# Mutations in a nanobody against a Methylobacterium nucleotidyltransferase

The target is a nucleotidyltransferase from Methylobacterium, possibly a single domain of it: METEAAAYCRLFKAALVFTHSREDVEDLWRINAETRRRYDLTEVHVADLVQSVRQHLETLRKREIRGA

The starting nanobody, numbered sequentially rather than by an antibody scheme, is: QVQLQESGGGLVMTGGSLRLSCAVSGRTFSIGLMAWFRQAPGKEREFVSGMLWEATPSYSADSVKDRFTISRDKTKNTVYLQMNSLKPEDTAVYYCAALARRRLLLDFRPEYFDYWGQGTQVTVSS

Predicted complex (target, then binder):
Amino acid sequence: METEAAAYCRLFKAALVFTHSREDVEDLWRINAETRRRYDLTEVHVADLVQSVRQHLETLRKREIRGA
Amino acid sequence: QVQLQESGGGLVMTGGSLRLSCAVSGRTFSIGLMAWFRQAPGKEREFVSGMLWEATPSYSADSVKDRFTISRDKTKNTVYLQMNSLKPEDTAVYYCAALARRRLLLDFRPEYFDYWGQGTQVTVSS
């Protein structure tokens, strides 16, 4: 049984595919700030999201270097 | 900018199946979220199932989670709702809705959605 908080986290992480720059990622995070608070996320949920954001930013950084 | 047109509603027996379609036209590149909502007589519009336009993950309300599946075919610009094991309480007008990607708010409250179809009636008889 997936909780609303868990479903939100899964969808947020998937939404990172729409982001192609650090600015995109930061906008996605900022726009969803109120929604994250409303889903009553635990510290574990938030840490998981932050880790996923960091990993995605590293992927974008590596693509930028290689495509140069 | 974006136009949505539902189809596929109708009368079906309890336990039956039905597939709704939502034809999406206009500036489809601008879509972030797609969702199905429903409204039964005397009730407020409620979320049914939703998905990201550009990704595979989806989310469904607990009441339909194991019975309804949202999907899309981007080559046809169409979103589907496959409804299985239908019950009389699924009787409602079903709406397709879209939320623009420029403000990709991952929230399935109906007031956040930018575009709406006209709705299609689903009636489940016992």

All structures and outcomes below are computed predictions, and none has been checked by experiment.

1. Here D107T lowers predicted binding. In the starting design, Asp107 of the binder's CDR3 rests against the target's Thr35, hydrogen-bonds to it and forms a salt bridge with Arg38. The mutant cannot be placed reliably on the target, so its contacts are unknown. Threonine lacks the charge for the salt bridge and may offer too little in exchange. The starting design remains the incumbent.

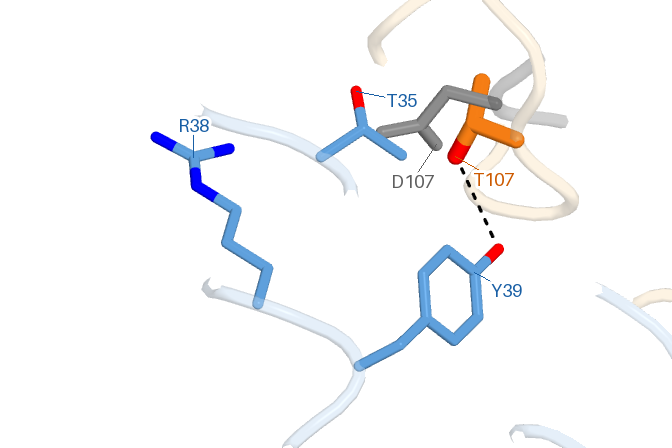
D107T beside target Thr35, Arg38 and Tyr39, with the old side chain gray, the new one orange and target residues blue. Dashes in these pictures mark polar contacts in a single prediction; the text counts only contacts that most of the models share.

2. The L106M mutant should bind the target about as well as the incumbent. Leu106, in CDR3, lies against the target's Tyr8, Phe12 and Ala15, while its backbone hydrogen-bonds to Asn32. Methionine preserves all of this and also reaches Leu11. This largely nonpolar patch apparently accepts either sizeable hydrophobic side chain. With no clear advantage to the change, leucine stays.

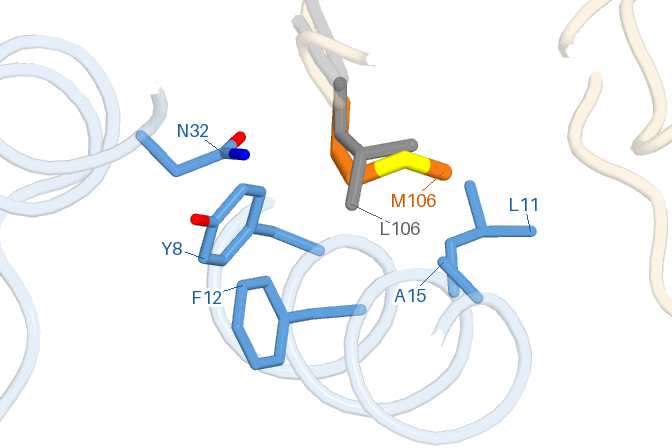
L106M with target Tyr8, Leu11, Phe12, Ala15 and Asn32.

3. P57L is a predicted loss for binding. Pro57, in CDR2, sits against the target's Ala14, and leucine extends that contact to Arg10 and Leu11. However, the neighboring binder residue, Ser58, loses its backbone hydrogen bond to Arg10. The larger side chain may be displacing the loop, at a cost the added packing does not repay.

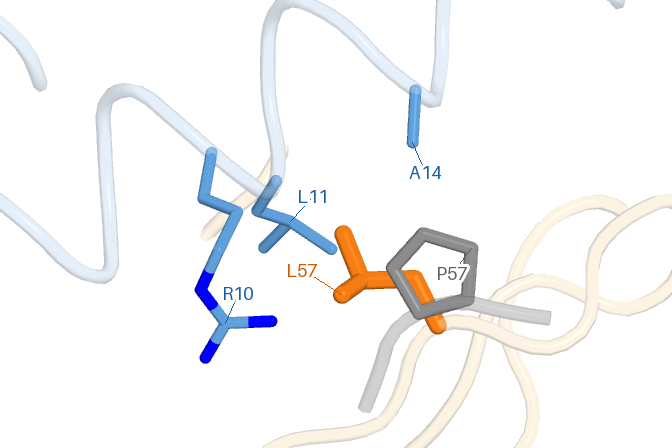
P57L with target Arg10, Leu11 and Ala14.

4. For binding to the target, L106S is predicted to be very harmful. The model finds no dependable arrangement of the complex. Serine is small and polar, so it presumably cannot cover the target's Tyr8, Phe12 and Ala15 as leucine does. It still has the backbone groups needed to bond with Asn32, which suggests that this bond alone is insufficient.

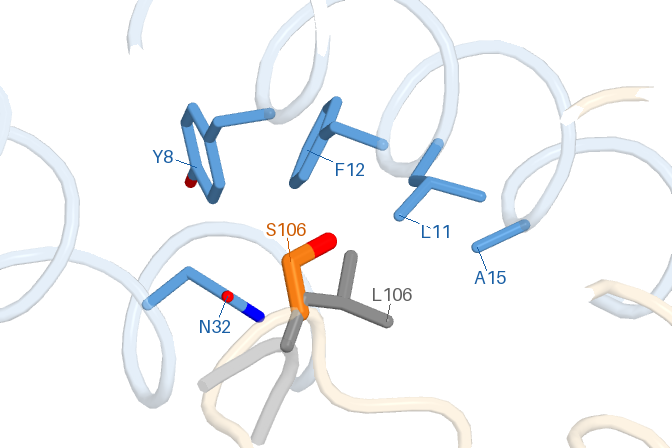
L106S with target Tyr8, Leu11, Phe12, Ala15 and Asn32.

5. Between the incumbent and the L52I mutant, neither is clearly the better predicted binder. Leu52, in CDR2, covers the target's Ala14, Ala15 and Phe18. Isoleucine keeps these contacts and adds Leu11. The isomers share their size and hydrophobicity, and the difference in branching seems to matter little. Leucine is retained.

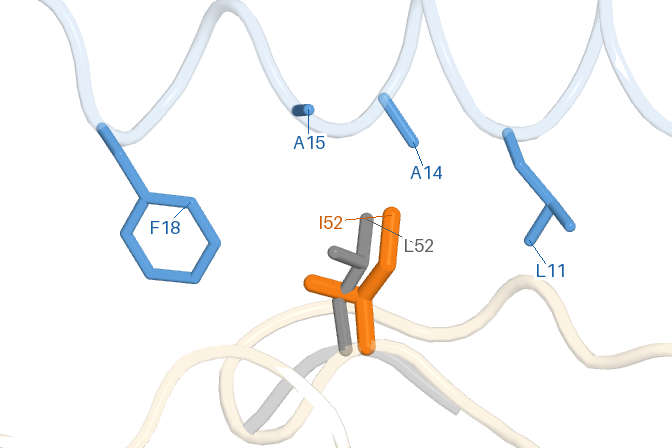
L52I with target Leu11, Ala14, Ala15 and Phe18.

6. Here P57A raises predicted binding. Where proline lies against the target's Ala14, alanine only grazes Arg10, Leu11 and Ala14, so extra packing does not explain the gain. Taken with the leucine result, it suggests that a small side chain lets CDR2 settle more comfortably against the helix. The P57A mutant becomes the incumbent.

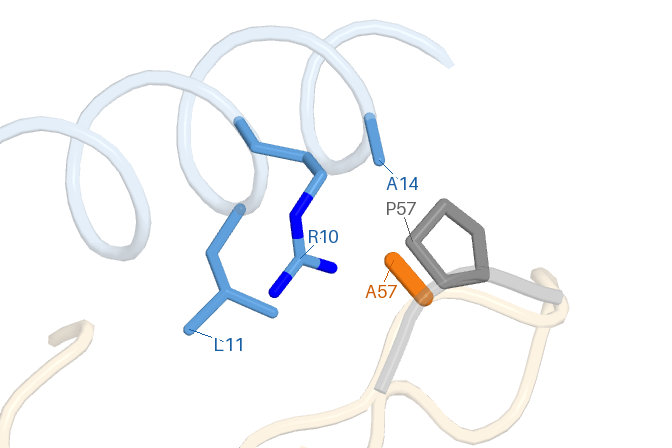
P57A with target Arg10, Leu11 and Ala14.

7. The G32A mutant should bind the target much less tightly than the incumbent. Gly32, in CDR1, makes only glancing contact with the target's Phe18, and the same is true of alanine. The contacts do not account for so large a drop. The added methyl group may disturb the loop while bringing no useful packing.

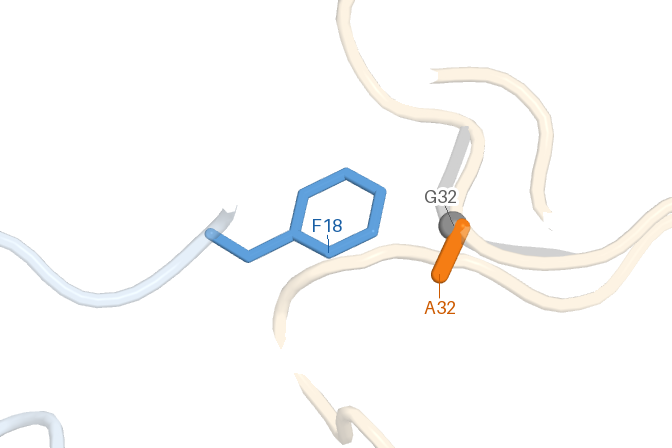
G32A with target Phe18.

8. R102P is a large predicted loss for binding. Arg102, in CDR3, just brushes the target's Ile31, and proline makes no lasting contact with the target. So faint an interaction is unlikely to explain the penalty. More plausibly, proline, which restricts the backbone and has no amide hydrogen, distorts the loop that presents binder residues 104 to 109.

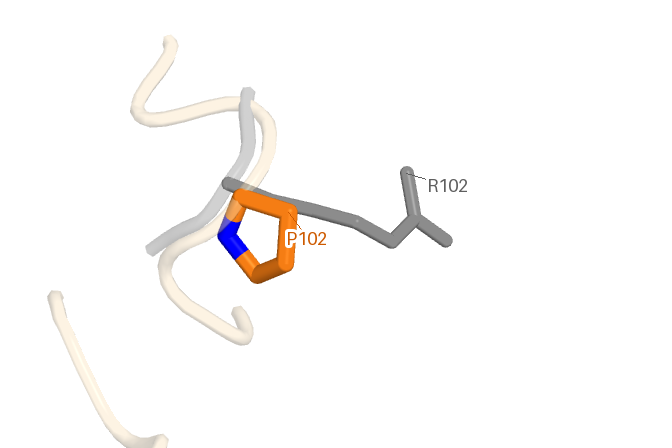
Close-up of R102P, with no target residue near enough to be drawn.

9. For binding to the target, D107P is expected to be highly detrimental. Proline lies against the target's Thr35 and Tyr39 but gives up aspartate's hydrogen bond to Thr35 and salt bridge with Arg38. Nearby, binder Leu105 loses its packing against target Asn32, and binder Leu106 against target Ala15. This spread suggests that the rigid ring shifts CDR3 as well as removing polar interactions.

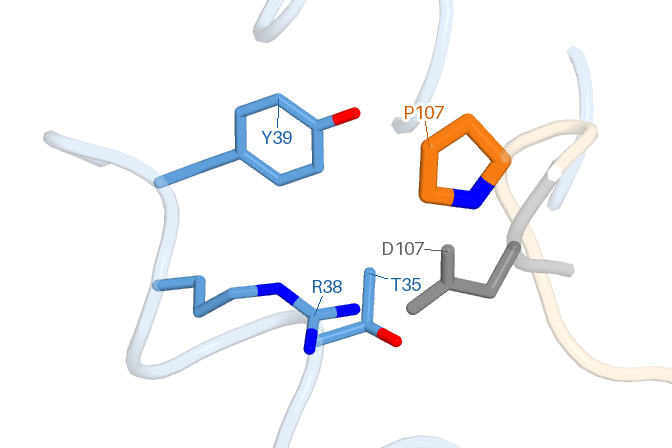
D107P with target Thr35, Arg38 and Tyr39.

10. Of the incumbent and the L106A mutant, the better predicted binder is the incumbent, by a wide margin. Leucine nestles among the target's Tyr8, Phe12, Ala15 and Asn32, whereas with alanine the binder's position becomes uncertain. Because alanine is nonpolar, polarity is probably not the whole explanation for the serine result. The site appears to need hydrophobic bulk, which leucine and methionine both supply.

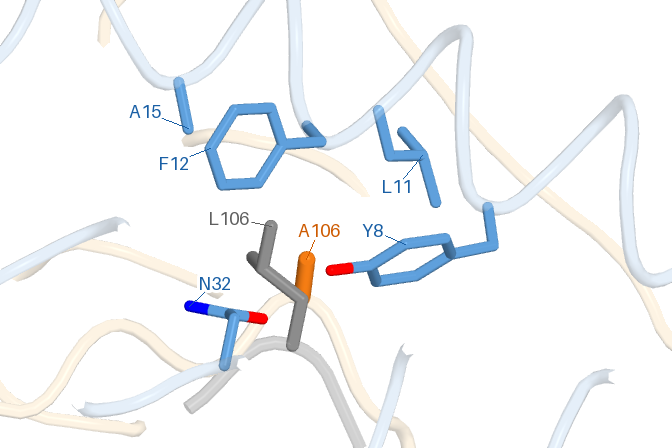
L106A with target Tyr8, Leu11, Phe12, Ala15 and Asn32.

11. Here R101S keeps predicted binding roughly steady. Arg101, in CDR3, leans on the target's Phe18, and the much shorter serine maintains the contact. Neither the length nor the positive charge of arginine seems essential in this setting. The incumbent keeps its arginine.

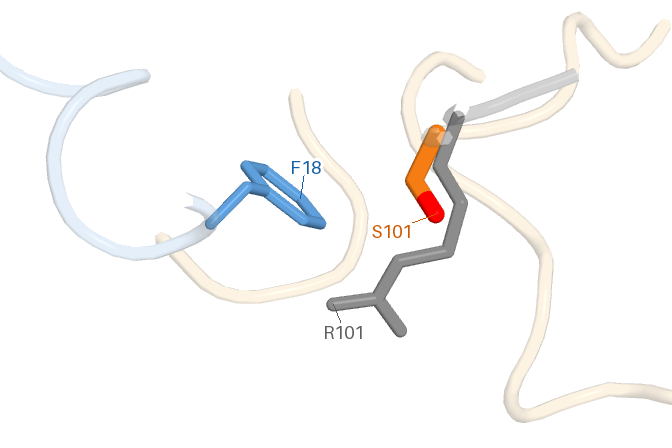
R101S with target Phe18.

12. The D107Y mutant should bind about as tightly as the incumbent. Tyrosine replaces aspartate's hydrogen bond and salt bridge with packing across the target's Thr35, Arg38 and Tyr39. Binder Leu106 loses contact with target Ala15, but an unfavorable approach between binder Arg109 and target Arg38 also disappears. A broad aromatic ring can apparently compensate for the missing charge, as threonine and proline cannot. Aspartate stays.

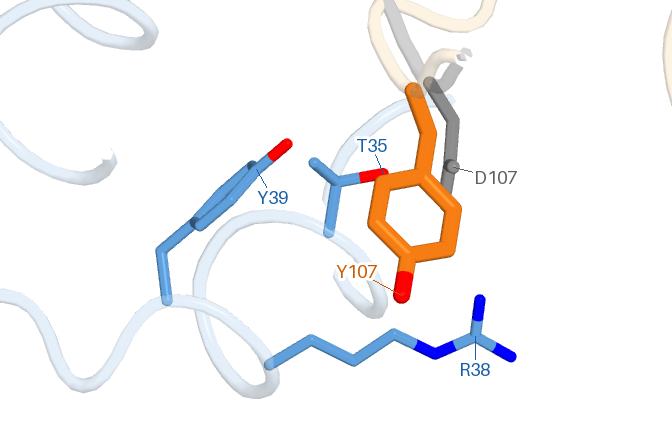
D107Y with target Thr35, Arg38 and Tyr39.

13. E54S is a loss for binding in the model. Glu54, in CDR2, rests on the target's Phe18, and serine does too, so the contacts alone do not explain the decline. One possibility is that glutamate's methylene groups cover more of the aromatic ring than serine can.

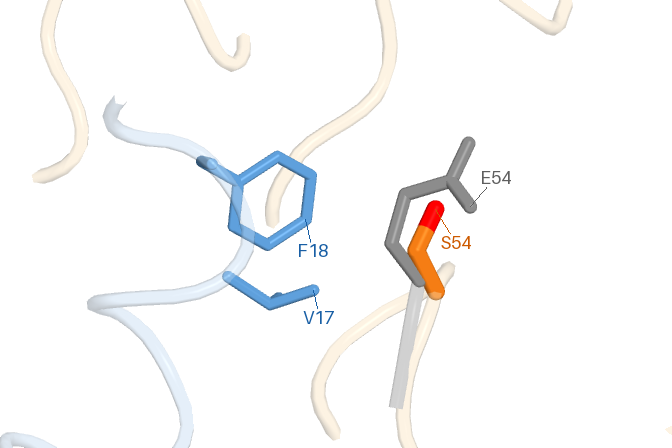
E54S with target Val17 and Phe18.

14. For binding to the target, L52V is predicted to be unfavorable. Valine keeps leucine's contacts with the target's Ala14 and Phe18 but no longer reaches Ala15. Elsewhere, binder Ala57 gains packing against target Leu11, while binder Asp107 loses its packing against target Thr35. Since isoleucine is tolerated and branches at the same carbon, valine's smaller size is the likelier cause.

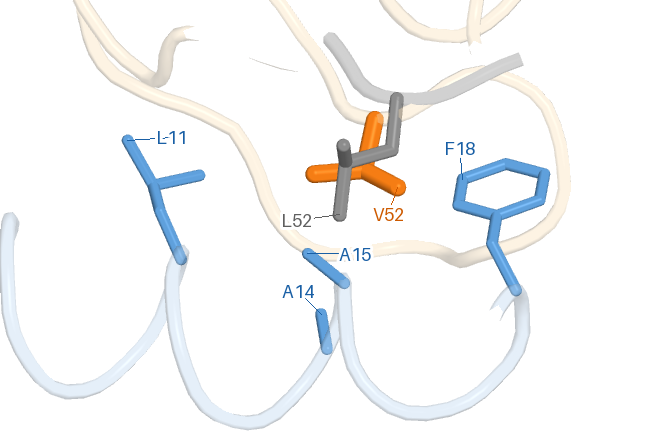
L52V with target Leu11, Ala14, Ala15 and Phe18.

15. Of the incumbent and the E54G mutant, the incumbent is the better predicted binder. Without a side chain, position 54 goes from resting on the target's Phe18 to scarcely meeting it. As with serine, reduced cover of the ring is a plausible cause, although both mutations also remove a negative charge.

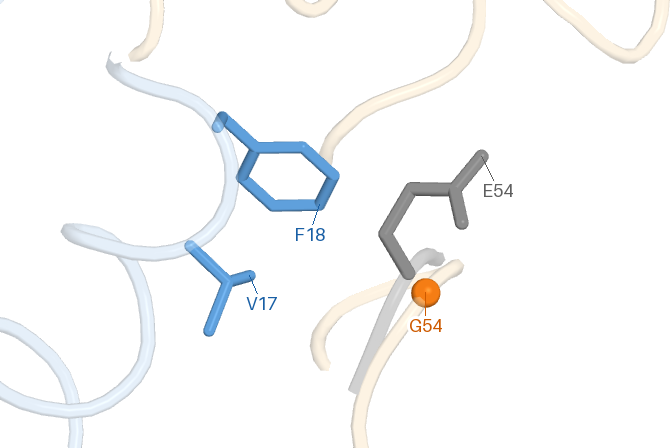
E54G with target Val17 and Phe18.

16. Here G32Q sharply lowers predicted binding. Glycine's faint contact with the target's Phe18 gives way to no stable contact at all, and binder Leu52, Arg101 and Leu104 all lose their packing against that ring. In return, binder Leu52 meets target Leu11, binder Tyr59 meets target Glu4, and binder Arg103 forms a salt bridge with target Asp27. The polar side chain seems to unsettle the cluster around Phe18, and the new contacts do not make up for it.

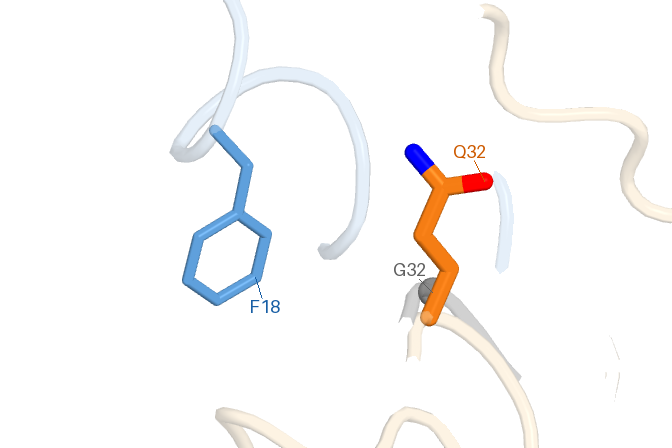
G32Q with target Phe18.

17. The G32F mutant should bind the target more tightly than the incumbent. Unlike glycine, phenylalanine packs against the target's Ala15 and Phe18. Binder Ala57 and Leu106 gain contact with target Leu11, while binder Leu104, Leu105 and Leu106 lose packing against target Phe18, Asn32 and Ala15, respectively. Replacing glycine may carry a cost that a large nonpolar ring repays, whereas alanine is too short and glutamine too polar. This mutant, carrying G32F + P57A, becomes the incumbent.

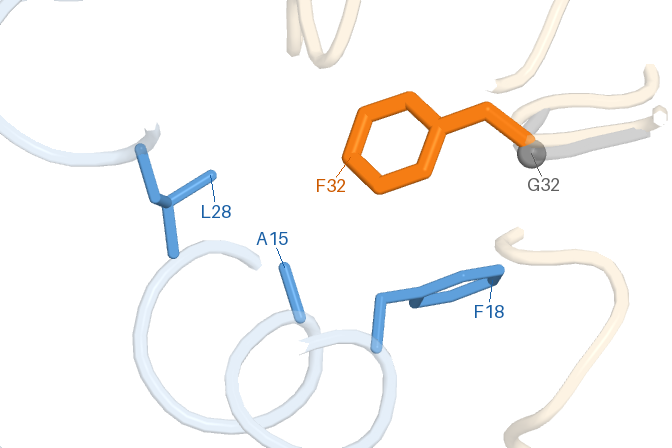
G32F with target Ala15, Phe18 and Leu28.

18. F108W is a predicted gain for binding. Phe108, in CDR3, lies against the target's Leu11, and tryptophan has the same partner. No new contact explains the improvement, though the larger indole ring may bury the leucine more fully. The mutation is kept.

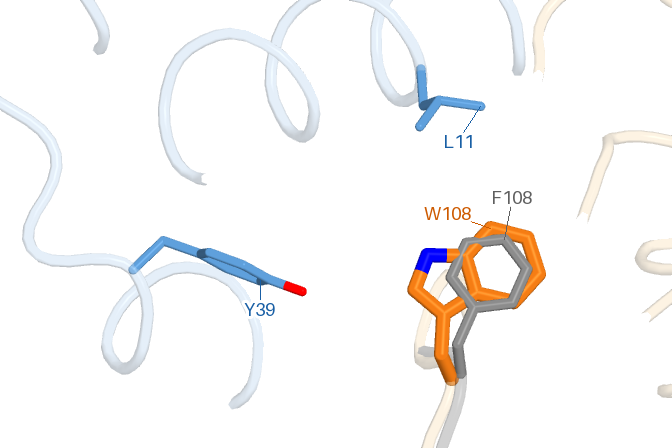
F108W with target Leu11 and Tyr39.

The best design overall carries G32F + P57A + F108W. It is predicted to bind far better than the starting nanobody, and its interface is modelled with confidence.

Its sequence is: QVQLQESGGGLVMTGGSLRLSCAVSGRTFSIFLMAWFRQAPGKEREFVSGMLWEATASYSADSVKDRFTISRDKTKNTVYLQMNSLKPEDTAVYYCAALARRRLLLDWRPEYFDYWGQGTQVTVSS

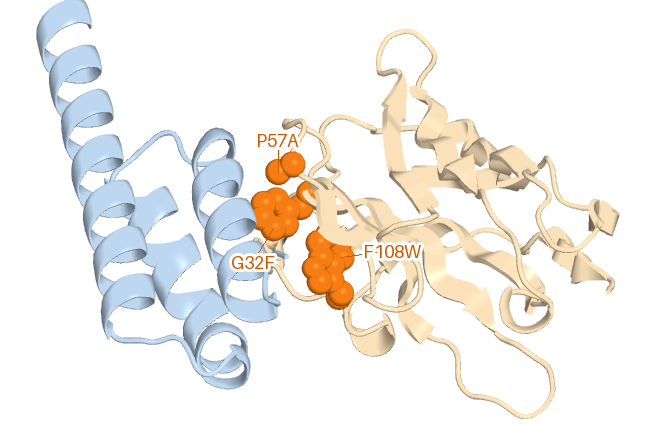
The whole final complex, with the target pale blue, the binder pale orange and the side chains that differ from the start as orange spheres.

The predictions favor a binder that covers the target's nonpolar helical surface, from Tyr8 through Leu11, Phe12, Ala14 and Ala15 to Phe18. On the binder, they call for leucine or methionine at 106, leucine or isoleucine at 52, phenylalanine at 32 and tryptophan at 108. Alanine is preferred at 57 and glutamate at 54, while 101 accepts arginine or serine.

Polar contacts border this core in the final model. The backbones of binder Leu104 and Leu106 bond to target Asn32, and that of binder Ser58 to target Arg10. Facing the target's Thr35 and Arg38, binder position 107 can use either the charge of aspartate or the broad ring of tyrosine.

The predictions weigh against smaller side chains at binder positions 52, 54 and especially 106, against leucine at 57 and against threonine at 107. They strongly disfavor proline at 102 or 107, and alanine or glutamine at 32. Throughout, they favor side chains sized to their sites that leave neighboring loops well seated, since added contacts alone do not reliably improve a design.